Target, a bacterial protein-tyrosine-phosphatase: MKILFVCLGNICRSPAAEGVARVVVKELAEEITFDSAGLGNWHIGKPPHKPMRQVAAEKGYPIDDLSARQVKSTDFQEFDWIVAMDSSNLEELKRLKDLYGGKAQLSMLLDPKNHGQKDVPDPYYGDMDLFYESFGLIERAVPDFLRKL

Starting antibody Fv: VH: EVQLQESGPSLVKPSQTLSLTCSVTGDIDEDWHWSWIRKFPGNKLEYMGYINHKGKTYYHPSLKSRISITRDTSKNQYYLQLNSVTTEDTATYYCASDYFSVWGAGTTVTVSS VL: DIVLTQSPATLSVTPGDSVSLSCRASQSMFIFLHWYQQKSHESPRLLIKYASILESGIPSRFSGSGSGTDFTLSINSVETEDFGMYFCQQSYESPLTFGGGTKLEIK

Folding the sequences together gives this model.
Amino acid sequence: MKILFVCLGNICRSPAAEGVARVVVKELAEEITFDSAGLGNWHIGKPPHKPMRQVAAEKGYPIDDLSARQVKSTDFQEFDWIVAMDSSNLEELKRLKDLYGGKAQLSMLLDPKNHGQKDVPDPYYGDMDLFYESFGLIERAVPDFLRKL
Amino acid sequence: EVQLQESGPSLVKPSQTLSLTCSVTGDIDEDWHWSWIRKFPGNKLEYMGYINHKGKTYYHPSLKSRISITRDTSKNQYYLQLNSVTTEDTATYYCASDYFSVWGAGTTVTVSS
Amino acid sequence: DIVLTQSPATLSVTPGDSVSLSCRASQSMFIFLHWYQQKSHESPRLLIKYASILESGIPSRFSGSGSGTDFTLSINSVETEDFGMYFCQQSYESPLTFGGGTKLEIK
């Protein structure tokens, strides 16, 4: 089982989701591998954004060694699930899947019934409170997503 | 506040190497990419490439055989070398911070005999 | 390479007019389009990022819209300090590319 988390730039939300998933999967006794990617090109090669690295480390999900990459056509062939952080990410992923084909199932990370909202806020231009809010949603939603598989 | 300033020769002969320095002052984020962009006569902008704080580079494919971007982190300086120049390399050269949010003043380089 | 086509090439207006500048991409870029202003004898200045987000310090008379292939920069009530060149730039695909520019000039 291979799961790809996707946000806009792969420096905030999707690397946080990857970090949480890598820790949580150790408790699930399952062989699941994770990666993350962004829809854009501008952040390629960068580590996660400093505020997100700070929050992740504080909560026990180190992500400092991750490096941003862009979603590529082969991701739709290699991954079983591609998981969007927000509705606009999902809409673009649907367009890319129509273009590239492949086996990957597309999903949102959040479930409004369980998490109270459908979108993980993009914290990039926000203050630290928004980074904590976004991370908290991811920290709750990733285990829930993995249990439903 | 970050400030950038380009320096180097204003005139270079064809077939020579163009060498420019970008000097950076202010609060520098270690995660930033430092880019070179040039503007040709006629207002055409071309992205040339970047270097990051770890020394990793990206080069525009059309320039890859001729371009080198290097750095000296102790001086907060970033260097552009463009080999085997022709008159078509005549342009104003800019360095820019991450996301092109801050640009240097630019330096005009003429390639002529 | 993604080609960005800006139109019109030149736009002549009287201060106080409202204007729209077009940038069209050769392929879908989602929202990865940015706008720059360059006045005579100055460096480029970032105005709009991600199609619609105003850069800090830029006057609110500037706005951006669009996604996919069609993008617009709007200036509500042009001021004399707004005359100059405007460039769009994409960050969706390497190499990063710029549009050919629109010259905004006084009528």

The site consists mostly of loops, including L8, the stretch from L39 to P47, Q70 and Y125, flanked by helical residues such as R53, S88 and E92. Antibody residues always carry VH or VL, and bare residue names belong to the target. Numbering is sequential along each chain and follows no antibody scheme.

At the start, VL F30 and VL F32 cover L8 and L39, while VH Y99, VL H34 and VL S91 surround W42. VH D29, VH D31 and VH D98 form salt bridges with K50, R53 and K46, respectively. All structures and binding outcomes described here come from computation, not experiment. Each variant is built on the best design so far and compared with it.

The first variant changes VL F to L at position 32 (CDR-L1) and VL E to V at position 93 (CDR-L3). Computed binding stays about level, and neither mutation is kept. Leucine retains the contacts with L8 and G40 but loses L39, which VL Y92 now touches, perhaps in compensation. Position 93 only grazes N41 with either side chain.

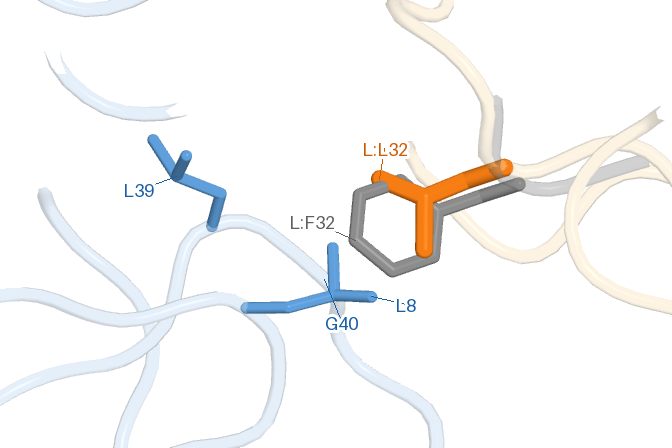
VL F to L at position 32 beside L8, L39 and G40, with the old side chain gray, the new one orange and target residues blue. Dashes in these pictures mark polar contacts in a single prediction; a bond that most other predictions lack is treated as absent in the text.

VL Q to L at position 89, in CDR-L3, is predicted to be neutral and is not carried forward. Glutamine only brushes W42, whereas leucine rests against it, and VH Y99 gains a hydrogen bond to Y124. These added contacts bring no clear benefit.

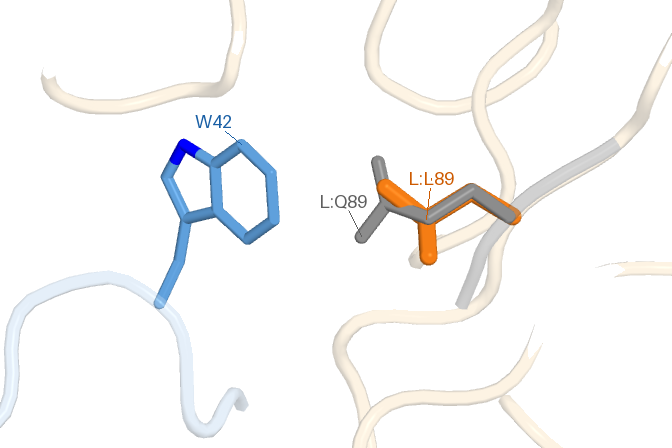
VL Q to L at position 89, with W42.

With VL L to K at position 96, also in CDR-L3, computed binding goes down sharply, so leucine stays. It lies at the edge of N41 and W42, and the lysine variant cannot be placed reliably on the target. A likely cause is the cost of burying a charge beside the tryptophan ring.

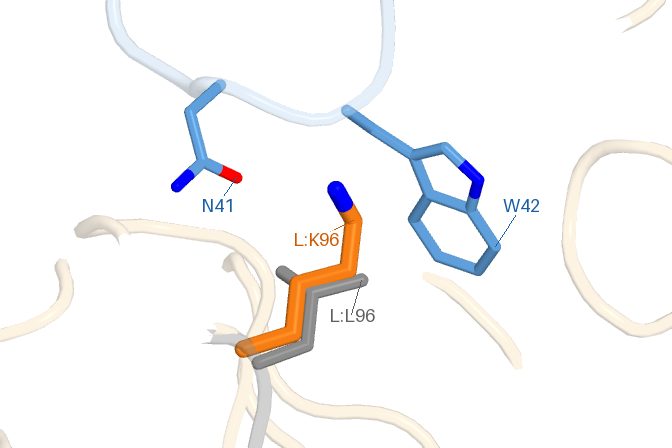
VL L to K at position 96, with N41 and W42.

Combining VH Y to F at position 50 (CDR-H2) with VL S to D at position 28 (CDR-L1) is predicted to be very harmful, and both are dropped. The original residues make only glancing contact with I44 and R95, respectively, and the variant has no dependable binding geometry. Aspartate near an arginine looks reasonable, and these slight contacts do not explain the loss or show which mutation causes it.

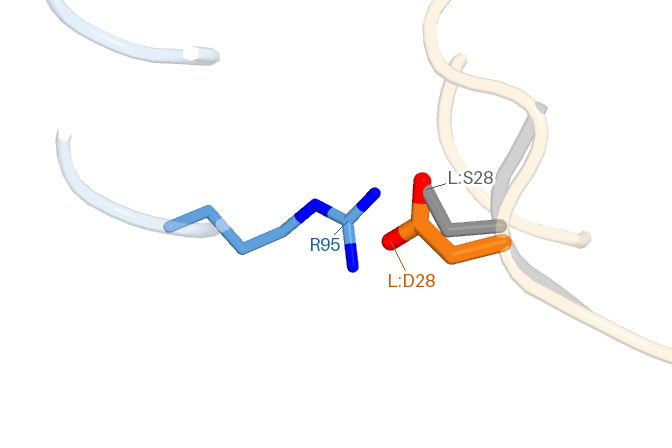
VL S to D at position 28, with R95.

A variant with VH D to Q at position 31 (CDR-H1) and VH Y to H at position 99 (CDR-H3) is predicted to bind much worse and is discarded. Glutamine still touches P47, but the salt bridge to R53 becomes a hydrogen bond. Histidine keeps the tyrosine's contacts with W42 and H43, including the hydrogen bond to H43. The lost charge pair is a plausible cause, though the histidine may contribute.

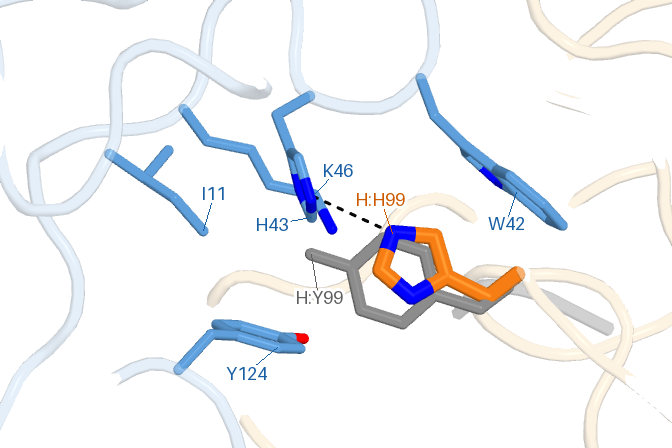
VH Y to H at position 99, with W42, H43, K46 and Y124.

Two CDR-L3 mutations, VL Y to F at position 92 and VL L to T at position 96, are together predicted to destabilize the complex severely, and neither is kept. The tyrosine hydrogen-bonds to E92 and makes a backbone hydrogen bond with Q70. The variant's placement is too uncertain to read contacts from. Phenylalanine lacks the hydroxyl, and threonine offers W42 less nonpolar surface, so either could be responsible.

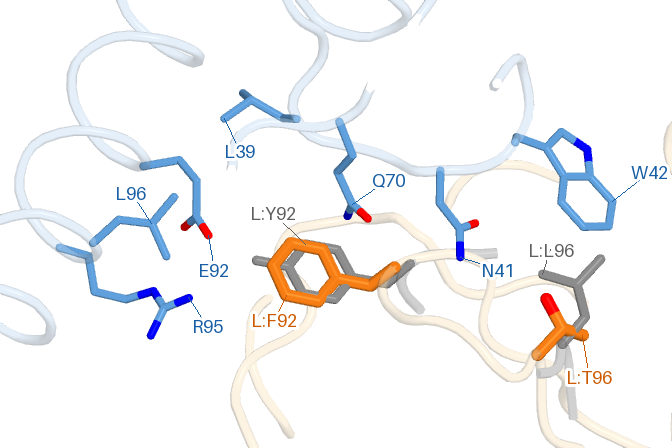
VL Y to F at position 92 and VL L to T at position 96, with N41, W42, Q70 and E92.

Pairing VH D to E at position 31 with VH H to Y at position 53 (CDR-H2) is predicted to be beneficial, and this becomes the best design so far. Glutamate preserves the R53 salt bridge and trades the P47 contact for a backbone hydrogen bond with K46. The histidine had no consistent partner, but tyrosine lies against P47. Aromatic rings sit well on proline, although the gain cannot be assigned to either mutation alone.

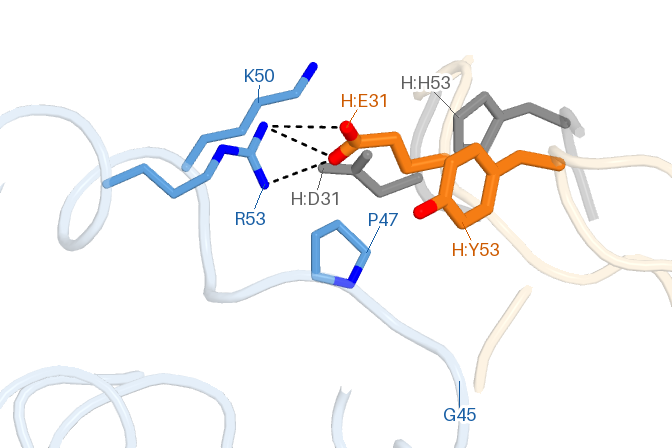
VH D to E at position 31 and VH H to Y at position 53, with G45, P47, K50 and R53.

Computed binding goes down with VH W to F at position 32 (CDR-H1) plus VL Y to H at position 92, and both are set aside. Either ring at VH position 32 only skims K46. At VL position 92, histidine keeps the backbone bond with Q70 but loses the hydrogen bonds that tyrosine makes to E92 and, in this design, R95. Its shorter reach may explain the decline, though the tryptophan could also support its own loop.

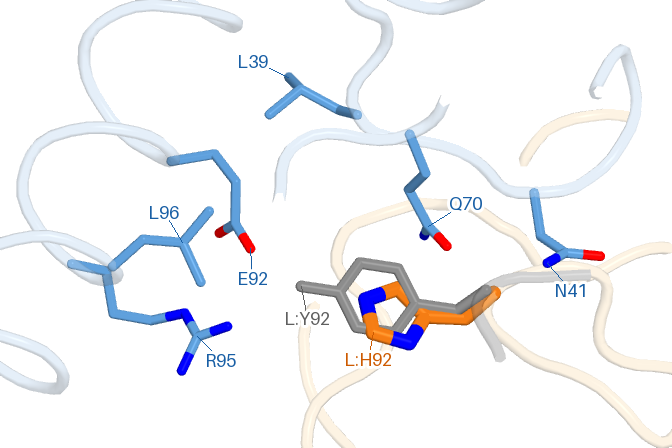
VL Y to H at position 92, with Q70, E92 and R95.

VL F to L at position 32, this time alone, is predicted to be deleterious, so phenylalanine stays. Leucine again keeps L8 and G40 while losing L39. VL I31 also loses L8, although VH E31 gains P47. The ring appears to fill this patch more completely. The earlier neutral result came with a second mutation, a different parent design and a new L39 contact from VL Y92, any of which might have masked the cost.

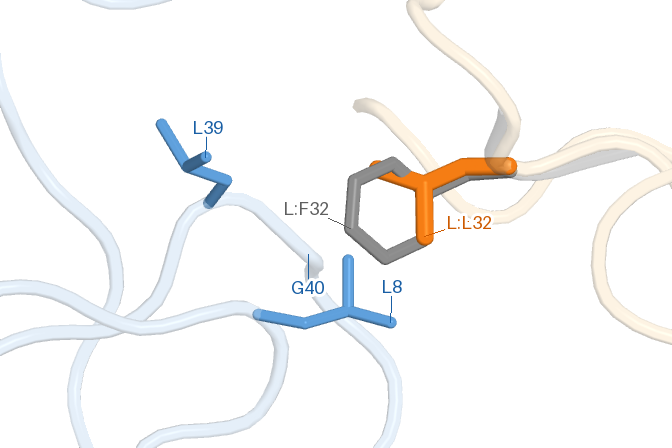
VL F to L at position 32, with L8, L39 and G40.

VL S to V at position 28 together with VL Y to N at position 50 (CDR-L2) is predicted to be harmless but no improvement, and is not adopted. Valine makes fuller contact with R95 than serine does. Asparagine gives up the tyrosine's packing against L8 and its hydrogen bond to H43, leaving only light contact with L8 and Y125. The gain and loss may cancel, or both may be small.

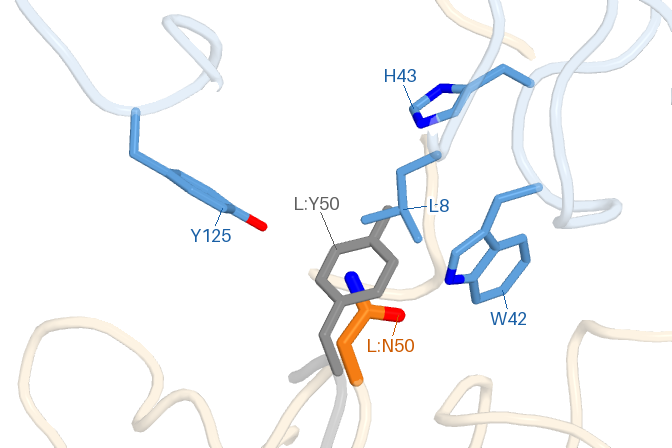
VL Y to N at position 50, with L8, W42, H43 and Y125.

Changing VL F to N at position 30 (CDR-L1) and VL Y to V at position 92 is predicted to be strongly deleterious, and both aromatics are retained. The phenylalanine spans L8, L39, S88 and E92, while the tyrosine bonds with Q70, E92 and R95. No reliable arrangement emerges for the variant. Shrinking both side chains probably strips too much from this side of the interface.

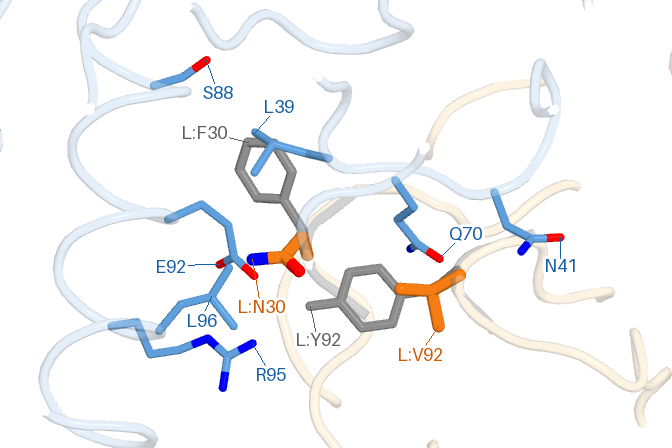
VL F to N at position 30 and VL Y to V at position 92, overlaid on the earlier design's pose, with L39, Q70, S88, E92 and R95.

The variant with VH Y to R at position 53 and VL H to F at position 34 (CDR-L1) is predicted to bind worse and is not kept. The old side chains touch P47 and W42, respectively, and neither replacement finds a lasting partner. The salt bridge from VH D29 to K50 and the hydrogen bond from VL Y50 to H43 also disappear. New contacts of VH Y99 with Y124 and VL Q89 with W42 apparently do not compensate.

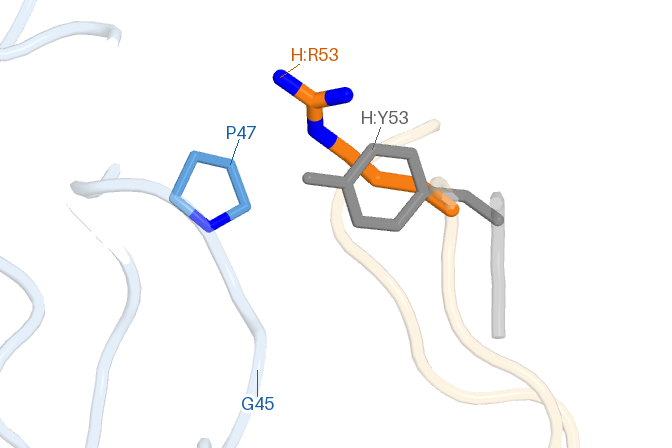
VH Y to R at position 53, with G45 and P47.

VH Y to E at position 99 is predicted to stabilize the complex greatly, giving a new best design so far. Glutamate keeps the contacts with W42 and H43 and the hydrogen bond to H43. It gives up a contact with K46 but now touches and hydrogen-bonds to Y124. A carboxylate that reaches both polar side chains probably suits this spot better than a ring does. Elsewhere, VL Y50 and VL Q89 gain W42 and VH E31 gains P47. The VH D29 salt bridge and the VL Y50 hydrogen bond vanish here too, so neither seems essential.

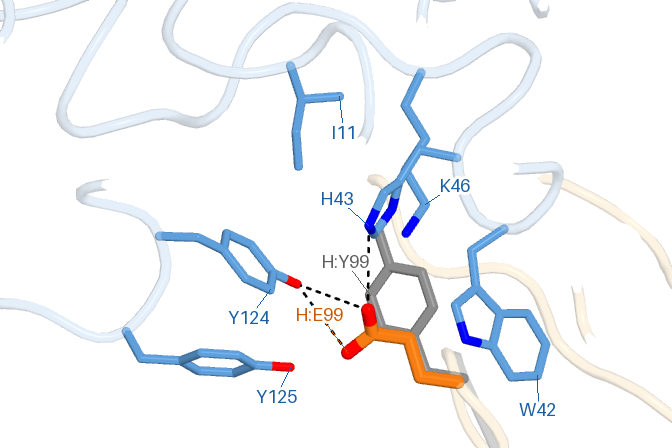
VH Y to E at position 99, with W42, H43, K46 and Y124.

With VH S to A at position 101 (CDR-H3) and VL L to F at position 96, computed binding goes up, and both join the best design so far. Position 101 stays clear of the target either way. Leucine by now rests against W42, and phenylalanine covers N41 as well, while VL S94 loses its hydrogen bond to N41. A preference for nonpolar bulk would also fit the lysine and threonine results, but an indirect effect of the alanine cannot be excluded.

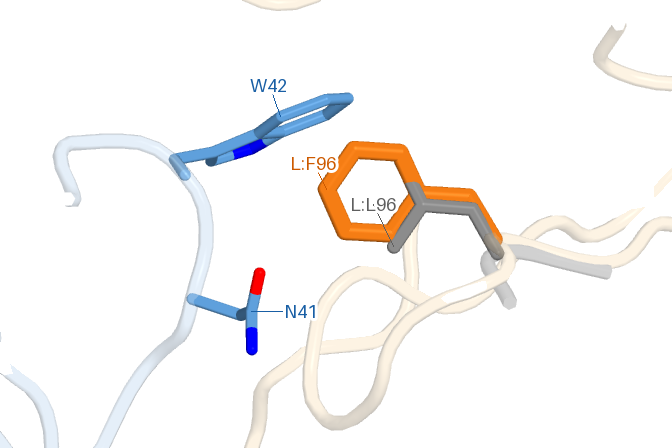
VL L to F at position 96, with N41 and W42.

VH Y to R at position 53 combined with VH E to D at position 99 is predicted to bind far worse, and both are discarded. Arginine again loses P47. Aspartate only grazes W42 and makes neither hydrogen bond to H43 or Y124, although VL S94 regains its bond to N41. Being one methylene shorter, aspartate probably cannot reach, but the arginine may share in the loss.

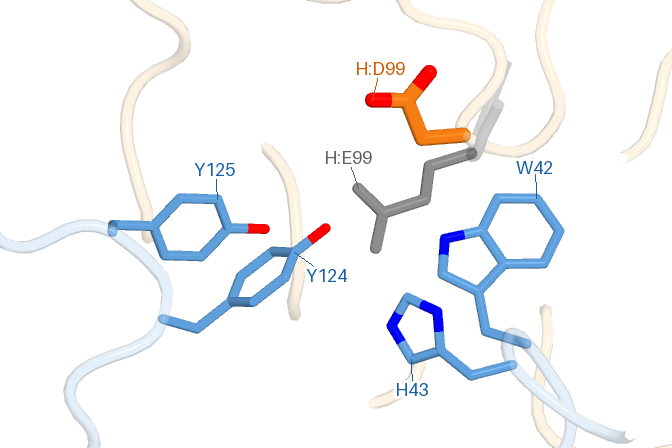
VH E to D at position 99, with W42, H43, Y124 and Y125.

The best design overall carries VH E31, VH Y53, VH E99, VH A101 and VL F96. It is predicted to bind far better than the start, with a confidently modelled interface.

Final sequence: VH: EVQLQESGPSLVKPSQTLSLTCSVTGDIDEEWHWSWIRKFPGNKLEYMGYINYKGKTYYHPSLKSRISITRDTSKNQYYLQLNSVTTEDTATYYCASDEFAVWGAGTTVTVSS VL: DIVLTQSPATLSVTPGDSVSLSCRASQSMFIFLHWYQQKSHESPRLLIKYASILESGIPSRFSGSGSGTDFTLSINSVETEDFGMYFCQQSYESPFTFGGGTKLEIK

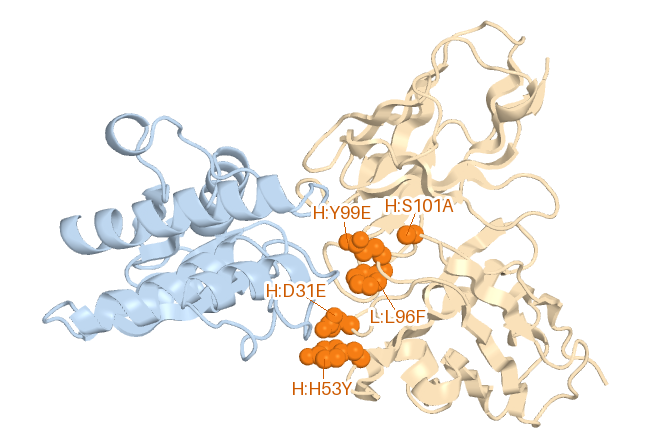
The final complex, with the target pale blue, the binder pale orange and side chains that differ from the start as orange spheres.

The predictions favor a binder that encloses W42, here with VH E99, VH F100, VL H34, VL Y50, VL Q89, VL S91 and VL F96. The clearest single gain is glutamate at VH position 99, which hydrogen-bonds to both H43 and Y124. Large nonpolar side chains suit VL position 96 and the L8 and L39 patch under VL positions 30 and 32. Acidic residues at VH positions 31 and 98 meet R53 and K46, and tyrosine at VH position 53 covers P47. Tyrosine is also the safest choice at VL position 92, although it is only ever replaced alongside another mutation and keeps just its backbone bond with Q70 in the final model.

The predictions argue against lysine at VL position 96 and against shrinking VL F32. With less certainty, because these mutations come in pairs, they also disfavor removing the charge at VH position 31, shortening VH E99, placing arginine at VH position 53, and replacing VL F30 or VL H34.